The target is a BrnT family toxin from Planctomycetota.

Target sequence: MIQQGRPVASFSELIGVPFYFYQWDNENEQHVAEHGITSEEFEEVVSDPVETQQSQSSGRPMAFGYTASGKYLACVYEFLDDVTVYPITAYEVED

Starting nanobody (VHH), numbered sequentially rather than by an antibody scheme: EVQLVESGGGVVQPGGSLRLSCVASRIISGLGRMAWYRQTPGNQRDWLATINRGDKIYYADSVKGRFTVSRDNAKNTVYLQMNSLRPEDTALYYCRDLRRKYWGQGTLVTVSS

Structure prediction before any mutation:
């Protein structure tokens, strides 16, 4: 996928739709599940957010957006590279 | 950048049907994720249905089996087909691009004998 340490244009950049790879493991999947949030819901928000911010204390990006059922979530993650997201946590917030 | 116009509301008798339309004037990366909501006076807006990318569709239990969402990408339009209408379906109906917090003015549906 990446040649000589430089990324090639992702599929989402070619068609104008953001596309990330998500690195889920037992720990982060369990973390979001403790808040009643599935990996599918997390990915819905991060791929099509209403807005994004960065934490001043950690620098981690936060995405705010709606799940399919209308829940408004804050999703916290890290980029492992320019196309790979590591989910950290998520929780429902008032919109 | 995206403007949404709901239409198709009106007065209908119980048991009747209506089809609402939601036309997007501009598409960023396709129609994306679109949803229908409704609101009665003095109450919060109720989520009804969502159509995600790839046409996966979700319904609230209150409308499952009676309402159907579809879309026509050539017309930048999402539809809400409402069947077996009841007086409690009387509301202002909104469509929404789930990438935005703004609400349009909606289209009024009145179910009355």
């Amino acid at each position: 996928m990446i040649q000589q340490g430089r990324p090639v244009a992702s599929f989402s950049e070619l068609i104008g739709v953001p596309f990330y790879f998500y690195q889920w493991d037992n720990e982060n999947e369990q973390h979001v599940a403790e808040h009643g949030i599935t990996s599918e819901e997390f990915e819905e928000v991060v791929s099509d957010p209403v807005e994004t911010q960065q934490s001043q204390s950690s620098g981690r990006p936060m995405a705010f957006g709606y799940t399919a059922s209308g829940k408004y979530l804050a999703c916290v993650y890290e980029f492992l590279d320019d196309v790979t997201v590591y989910p950290i946590t998520a929780y429902e917030v008032e919109d | 950048e995206v403007q949404l116009v709901e239409s198709g509301g009106g007065v209908v008798q119980p048991g009747g049907s209506l089809r609402l339309s939601c036309v997007a004037s501009r598409i960023i990366s396709g129609l994306g994720r679109m949803a229908w909501y409704r609101q009665t006076p003095g109450n919060q807006r109720d989520w009804l249905a969502t159509i995600n990318r790839g046409d996966k569709i979700y319904y609230a239990d209150s409308v499952k089996g009676r309402f159907t969402v579809s879309r026509d990408n050539a017309k930048n339009t999402v539809y809400l087909q409402m069947n077996s209408l009841r007086p409690e379906d009387t509301a202002l109906y909104y469509c929404r691009d789930l990438r935005r917090k703004y609400w349009g003015q909606g289209t009024l549906v009145t179910v009355s004998s």

All structures and outcomes are computational predictions, and none has been measured in the laboratory.

## Variant 1: T50D

Binder T50, in CDR2, rests against target A68 and hydrogen-bonds to its backbone. The predicted binding outcome for T50D, relative to the starting design, is a loss. The variant cannot be placed reliably, possibly because a carboxylate is costly to bury against alanine. The starting design remains the template, the best design so far and the one on which mutations are made.

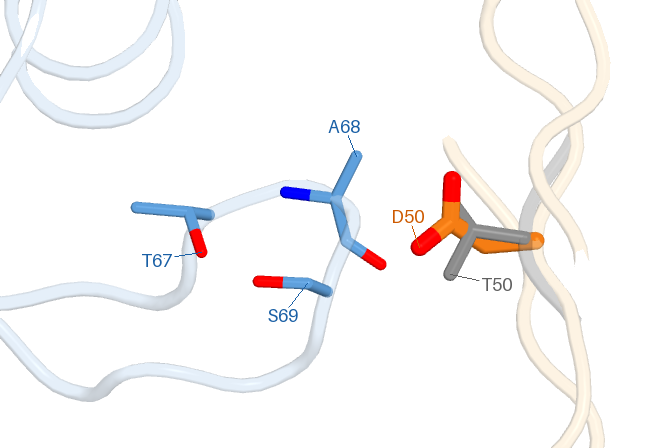
T50D overlaid on the template pose near target T67, A68 and S69, with the old side chain gray, the new one orange and target residues blue. Here and below, any dashes link polar atoms that lie close in one sampled model; only those that persist from model to model count as bonds in the text.

## Variant 2: Y58F

Binder Y58, in CDR2, hydrogen-bonds to target E40 and lies against A68. Computed against the template, Y58F is negative for binding. No dependable complex emerges. Phenylalanine keeps the ring and lacks only the hydroxyl, suggesting that this polar group contributes, perhaps here through E40.

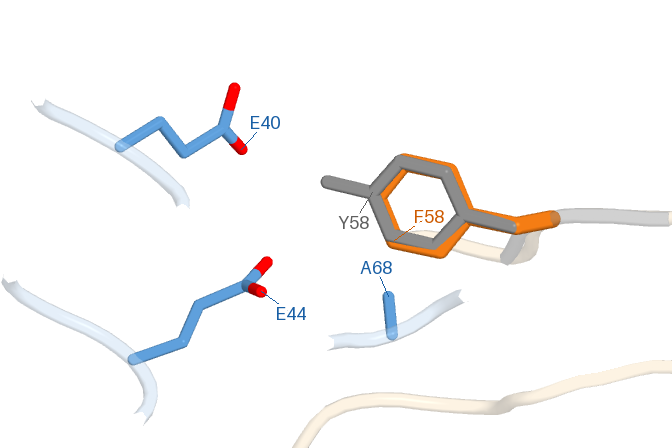
Y58F overlaid on the template pose, with target E40, E44 and A68.

## Variant 3: R100S

Binder R100, in CDR3, only grazes target V50 and Y66. The binder carrying R100S is predicted to outperform the template in binding the target. Serine makes the same marginal contacts, so these do not explain the gain. R100S is carried forward into the new template.

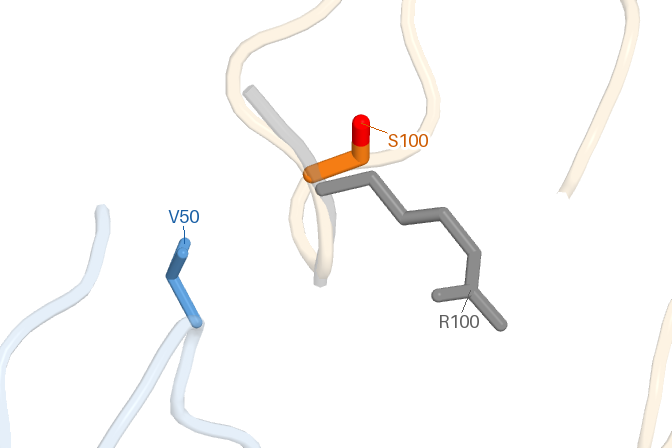
R100S beside target V50.

## Variant 4: L98I/S100T

In CDR3, binder L98 lies against target Y66, while S100 brushes V50 and Y66. For L98I/S100T, the modelled outcome relative to the template is a large loss of binding. The variant has no well-defined placement. Both mutations introduce branching next to the backbone, which may distort the loop, but their effects cannot be separated.

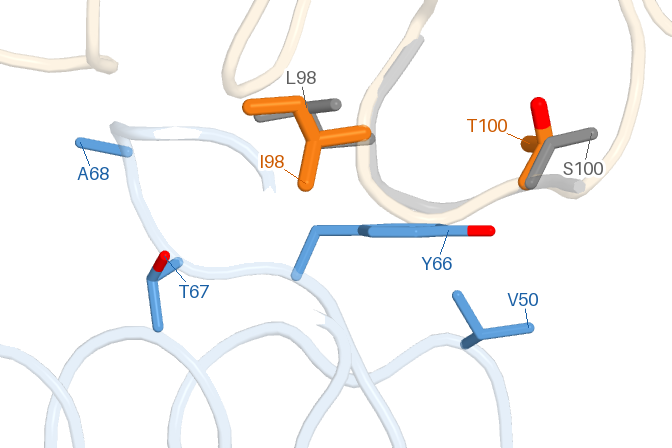
L98I/S100T overlaid on the template pose, with target V50, Y66, T67 and A68.

## Variant 5: R53T/L98Y

Binder R53, in CDR2, contacts target V17 and forms a salt bridge with D48, while binder L98 meets target Y66. Computed against the template, R53T/L98Y is strongly positive for binding.

The binder shifts on the target. T53 sits against target D48 and hydrogen-bonds to it through both backbone and side chain. Y98 contacts target Y66 and G70, hydrogen-bonds to Y66 through its own backbone, and also bonds to the backbone of A68 and G70. Binder R33 gives up its salt bridge with E44 and its bond to the Y66 backbone, instead packing against Y66 and bonding to the D48 backbone. Framework Y37 gains a hydrogen bond to the backbone of target S69, and binder K56 loses its salt bridge with E40.

A short polar residue at D48 and a broad ring beside Y66 plausibly allow a closer fit, although neither mutation can be credited alone. Both join R100S in the template.

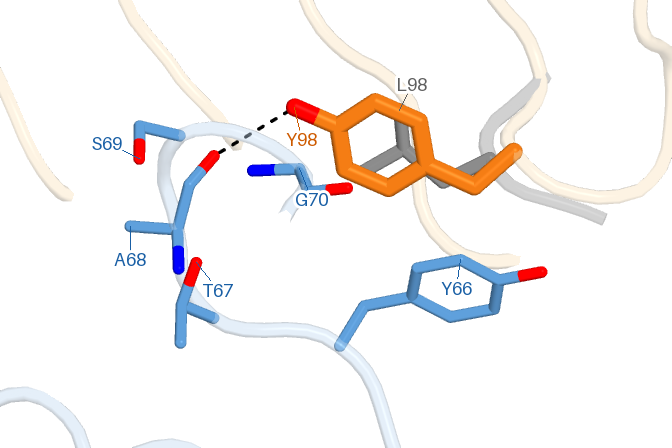
L98Y with target Y66 through G70, the previous binder overlaid on the new pose.

## Variant 6: T50L

In the new template, binder T50 still touches target A68 and bonds to its backbone. The binder carrying T50L falls far short of the template in predicted binding. Its position on the target is uncertain. Leucine's forked end may fit poorly against A68.

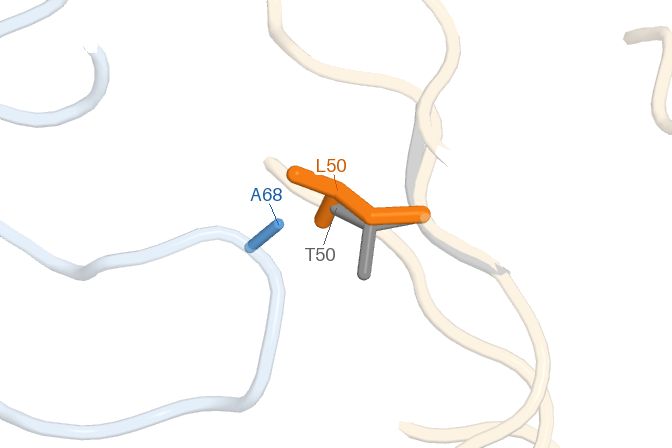
T50L overlaid on the template pose, with target A68.

## Variant 7: T50N

T50N replaces the same binder threonine, at target A68, with an amide. Compared with the template, the expected binding outcome is a large loss. There is no reliable complex to inspect, but the ability to hydrogen-bond is apparently not sufficient at this position.

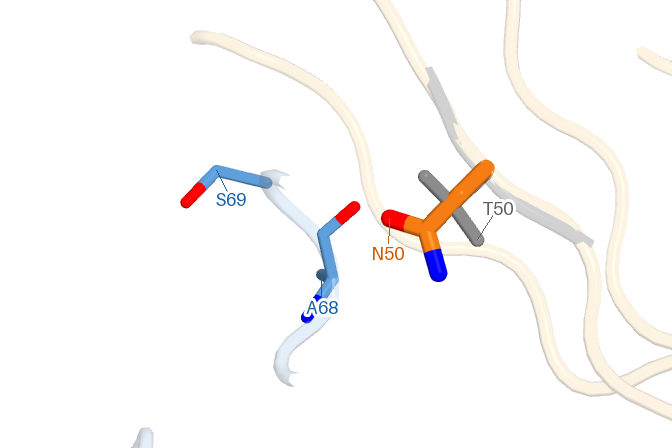
T50N overlaid on the template pose, with target A68 and S69.

## Variant 8: N52K

Binder N52, in CDR2, rests against target D48 in the template. Modelled against that design, N52K is strongly negative for binding. No convincing binding mode is found, despite the apparent charge match. Lysine may be too long for a position already in contact with the aspartate.

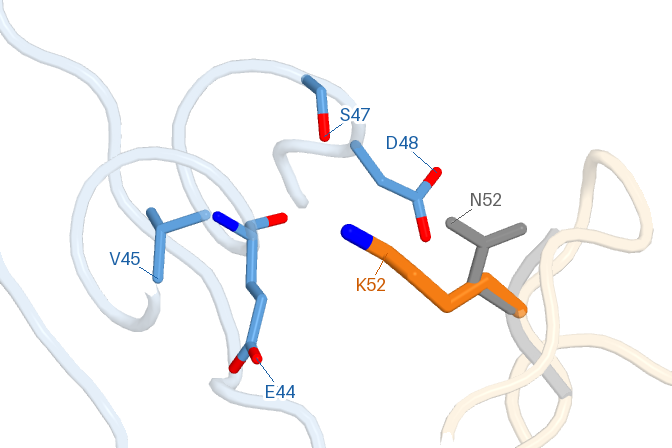
N52K overlaid on the template pose, with target E44, V45, S47 and D48.

## Variant 9: G54I/Y98Q

Binder G54, in CDR2, scarcely reaches target D48, whereas Y98 engages Y66, A68 and G70. The binder carrying G54I/Y98Q is predicted to underperform the template by a wide margin. I54 gains contact with target V17, but Q98 retains only a hydrogen bond to the A68 backbone, and binder Y37 loses its bond to S69. Loss of ring packing is a likely cause, though replacing the flexible glycine may also contribute.

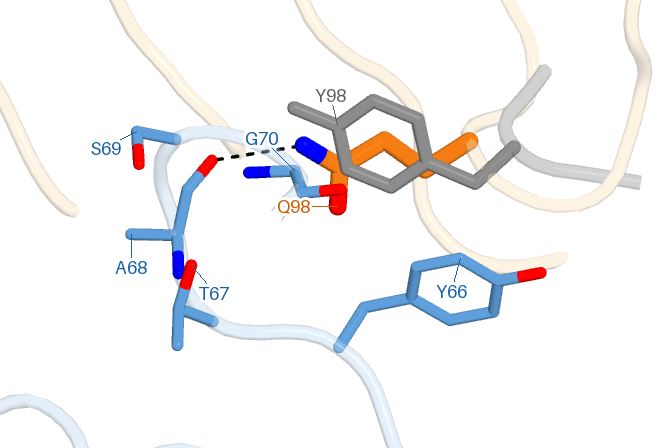
Y98Q with target Y66 through G70.

## Variant 10: Y58H

Binder Y58 now lies against target E44 and A68. With the template as the reference, the computed binding outcome for Y58H is a large loss. The variant's contacts cannot be assigned with confidence. Histidine's smaller, more polar ring may cover this surface less well.

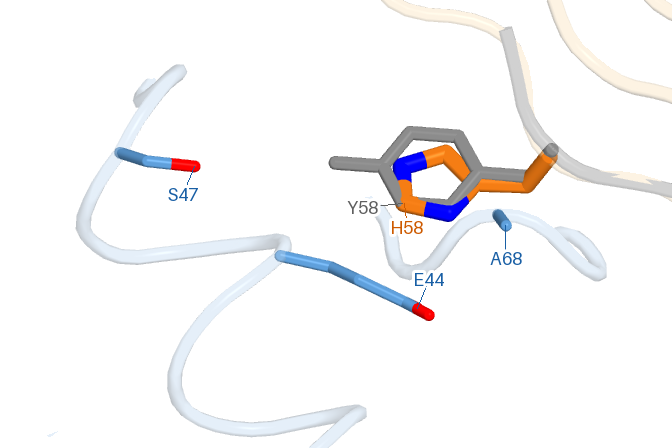
Y58H overlaid on the template pose, with target E44, S47 and A68.

## Variant 11: Y58L

Y58L exchanges the binder ring that meets target E44 and A68 for an aliphatic side chain. Against the template, the prediction is strongly negative for binding. The placement is again unreliable. Together with phenylalanine and histidine, leucine suggests that this site favors tyrosine's combination of reach, flat surface and polar tip.

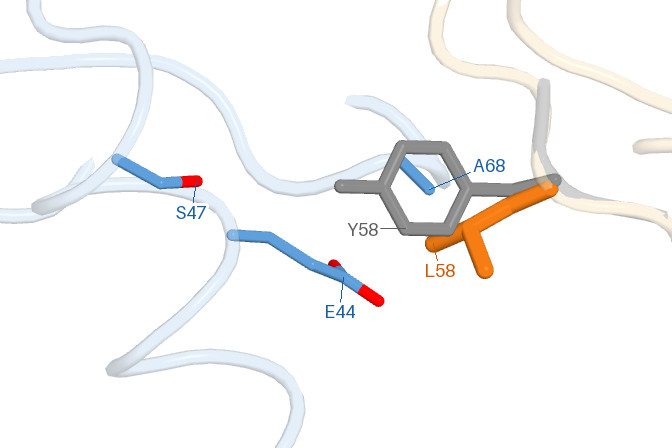
Y58L overlaid on the template pose, with target E44, S47 and A68.

## Variant 12: T50V

Binder T50 contacts target A68 and bonds to its backbone, and T50V swaps its hydroxyl for a methyl group. This binder is expected to bind far less well than the template. No trustworthy pose results. Because valine nearly reproduces threonine's shape, a side chain this short probably depends on the hydrogen bond.

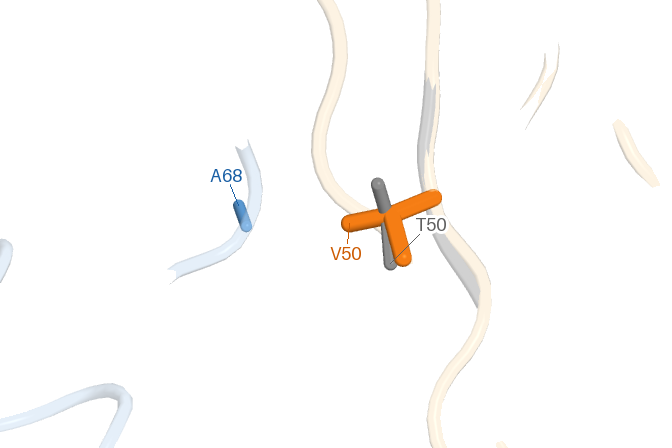
T50V overlaid on the template pose, with target A68.

## Variant 13: Y98R

Binder Y98 lies across target Y66 and G70, with hydrogen bonds to both and to A68. The predicted binding outcome for Y98R, relative to the template, is a large loss. R98 keeps only the packing against Y66, and the binder moves. Binder R33 loses its salt bridge with target D48 and its bond to that residue's backbone, while Y37 loses its bond to S69. A flexible, charged chain seems unable to hold the arrangement that the ring supports.

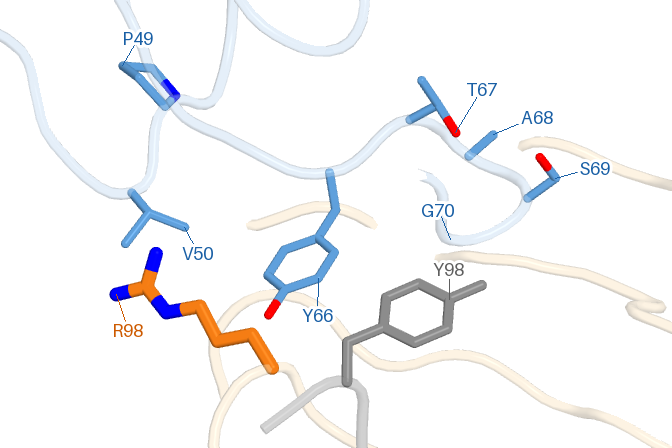
Y98R with target P49, V50 and Y66 through G70.

## Variant 14: Y98F

Y98F removes the hydroxyl from binder Y98, which bonds to the backbone of target A68 and G70. Computed against the template, the mutation is roughly neutral for binding. Those bonds disappear, but F98 still lies against Y66 and G70 and keeps its own backbone bond to Y66. The ring therefore appears to matter more than the hydroxyl. The template retains Y98.

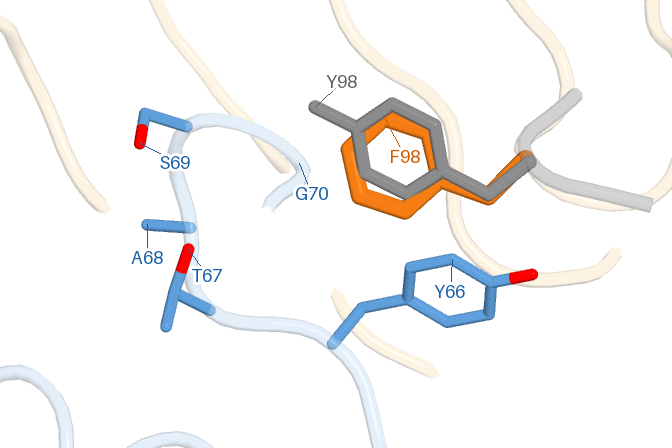
Y98F with target Y66 through G70.

## Variant 15: T50V/Y98V

Binder T50 and Y98 both bond to the backbone of target A68, and Y98 also covers Y66 and G70. The binder carrying T50V/Y98V greatly underperforms the template in modelled binding. Its pose is unresolved. Valine probably cannot replace the ring, but T50V alone already gives a large loss, leaving the effect of Y98V unknown.

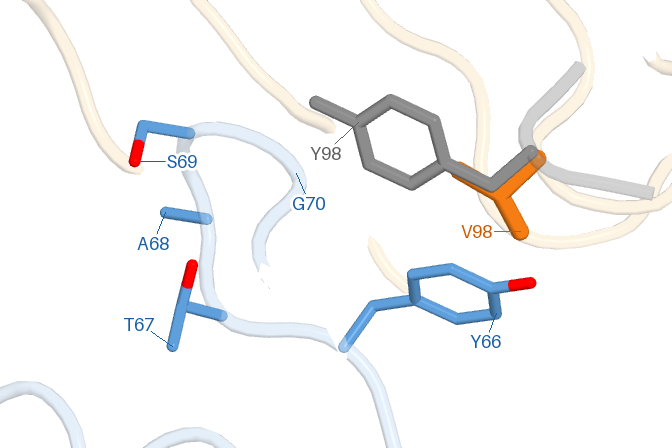
Y98V overlaid on the template pose, with target Y66 through G70.

## Variant 16: T50M

T50M puts a long, unbranched side chain where binder T50 touches and hydrogen-bonds to target A68. Relative to the template, the predicted binding outcome is a gain. M50 packs against A68 without the hydrogen bond, so that bond is not indispensable. Flexible methionine may fit where branched leucine and valine cannot, although the contacts alone do not explain its advantage. T50M is carried forward.

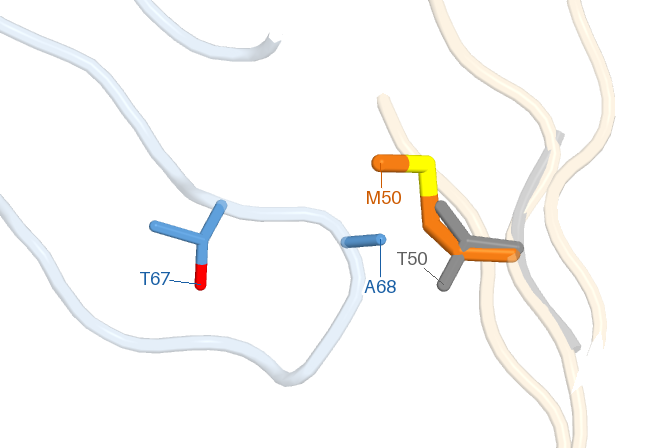
T50M with target T67 and A68.

## Final design and target preferences

The best design overall carries T50M/R53T/L98Y/R100S. It is predicted to bind far better than the starting nanobody, and its interface is modelled with confidence.

Final sequence: EVQLVESGGGVVQPGGSLRLSCVASRIISGLGRMAWYRQTPGNQRDWLAMINTGDKIYYADSVKGRFTVSRDNAKNTVYLQMNSLRPEDTALYYCRDYRSKYWGQGTLVTVSS

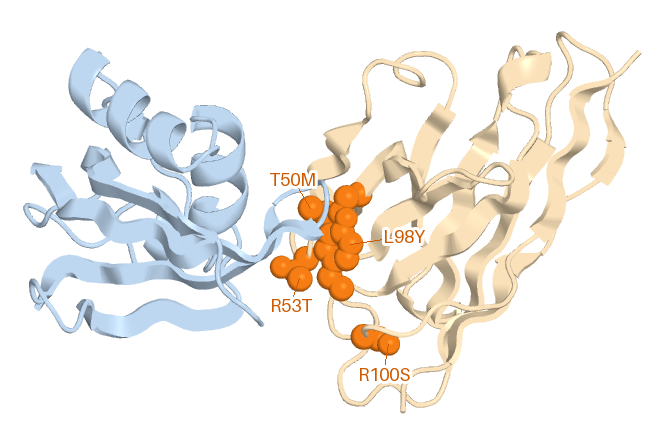
The final complex, with the target pale blue, the binder pale orange and side chains that differ from the start as orange spheres.

The predictions favor a binder that covers target Y66 through G70 with well-fitted side chains. Binder position 98 calls for an aromatic ring, either tyrosine or phenylalanine. Against target A68, position 50 does best with methionine, followed by threonine, and position 58 favors tyrosine. Framework W47 and Y37 add hydrogen bonds to the backbone of target A68 and S69, respectively.

Target D48 is the polar focus, forming a salt bridge with binder R33 and meeting the compact N52 and T53, although T53 is never tested alone. Binder K101 pairs with target D95, and peripheral position 100 favors serine over arginine.

The predictions argue against aspartate, asparagine, leucine or valine at binder position 50, lysine at 52, and phenylalanine, histidine or leucine at 58. They also disfavor nonaromatic residues at 98, where only arginine is tested on its own. Although the site is acidic, close fit appears to count for more than added positive charge.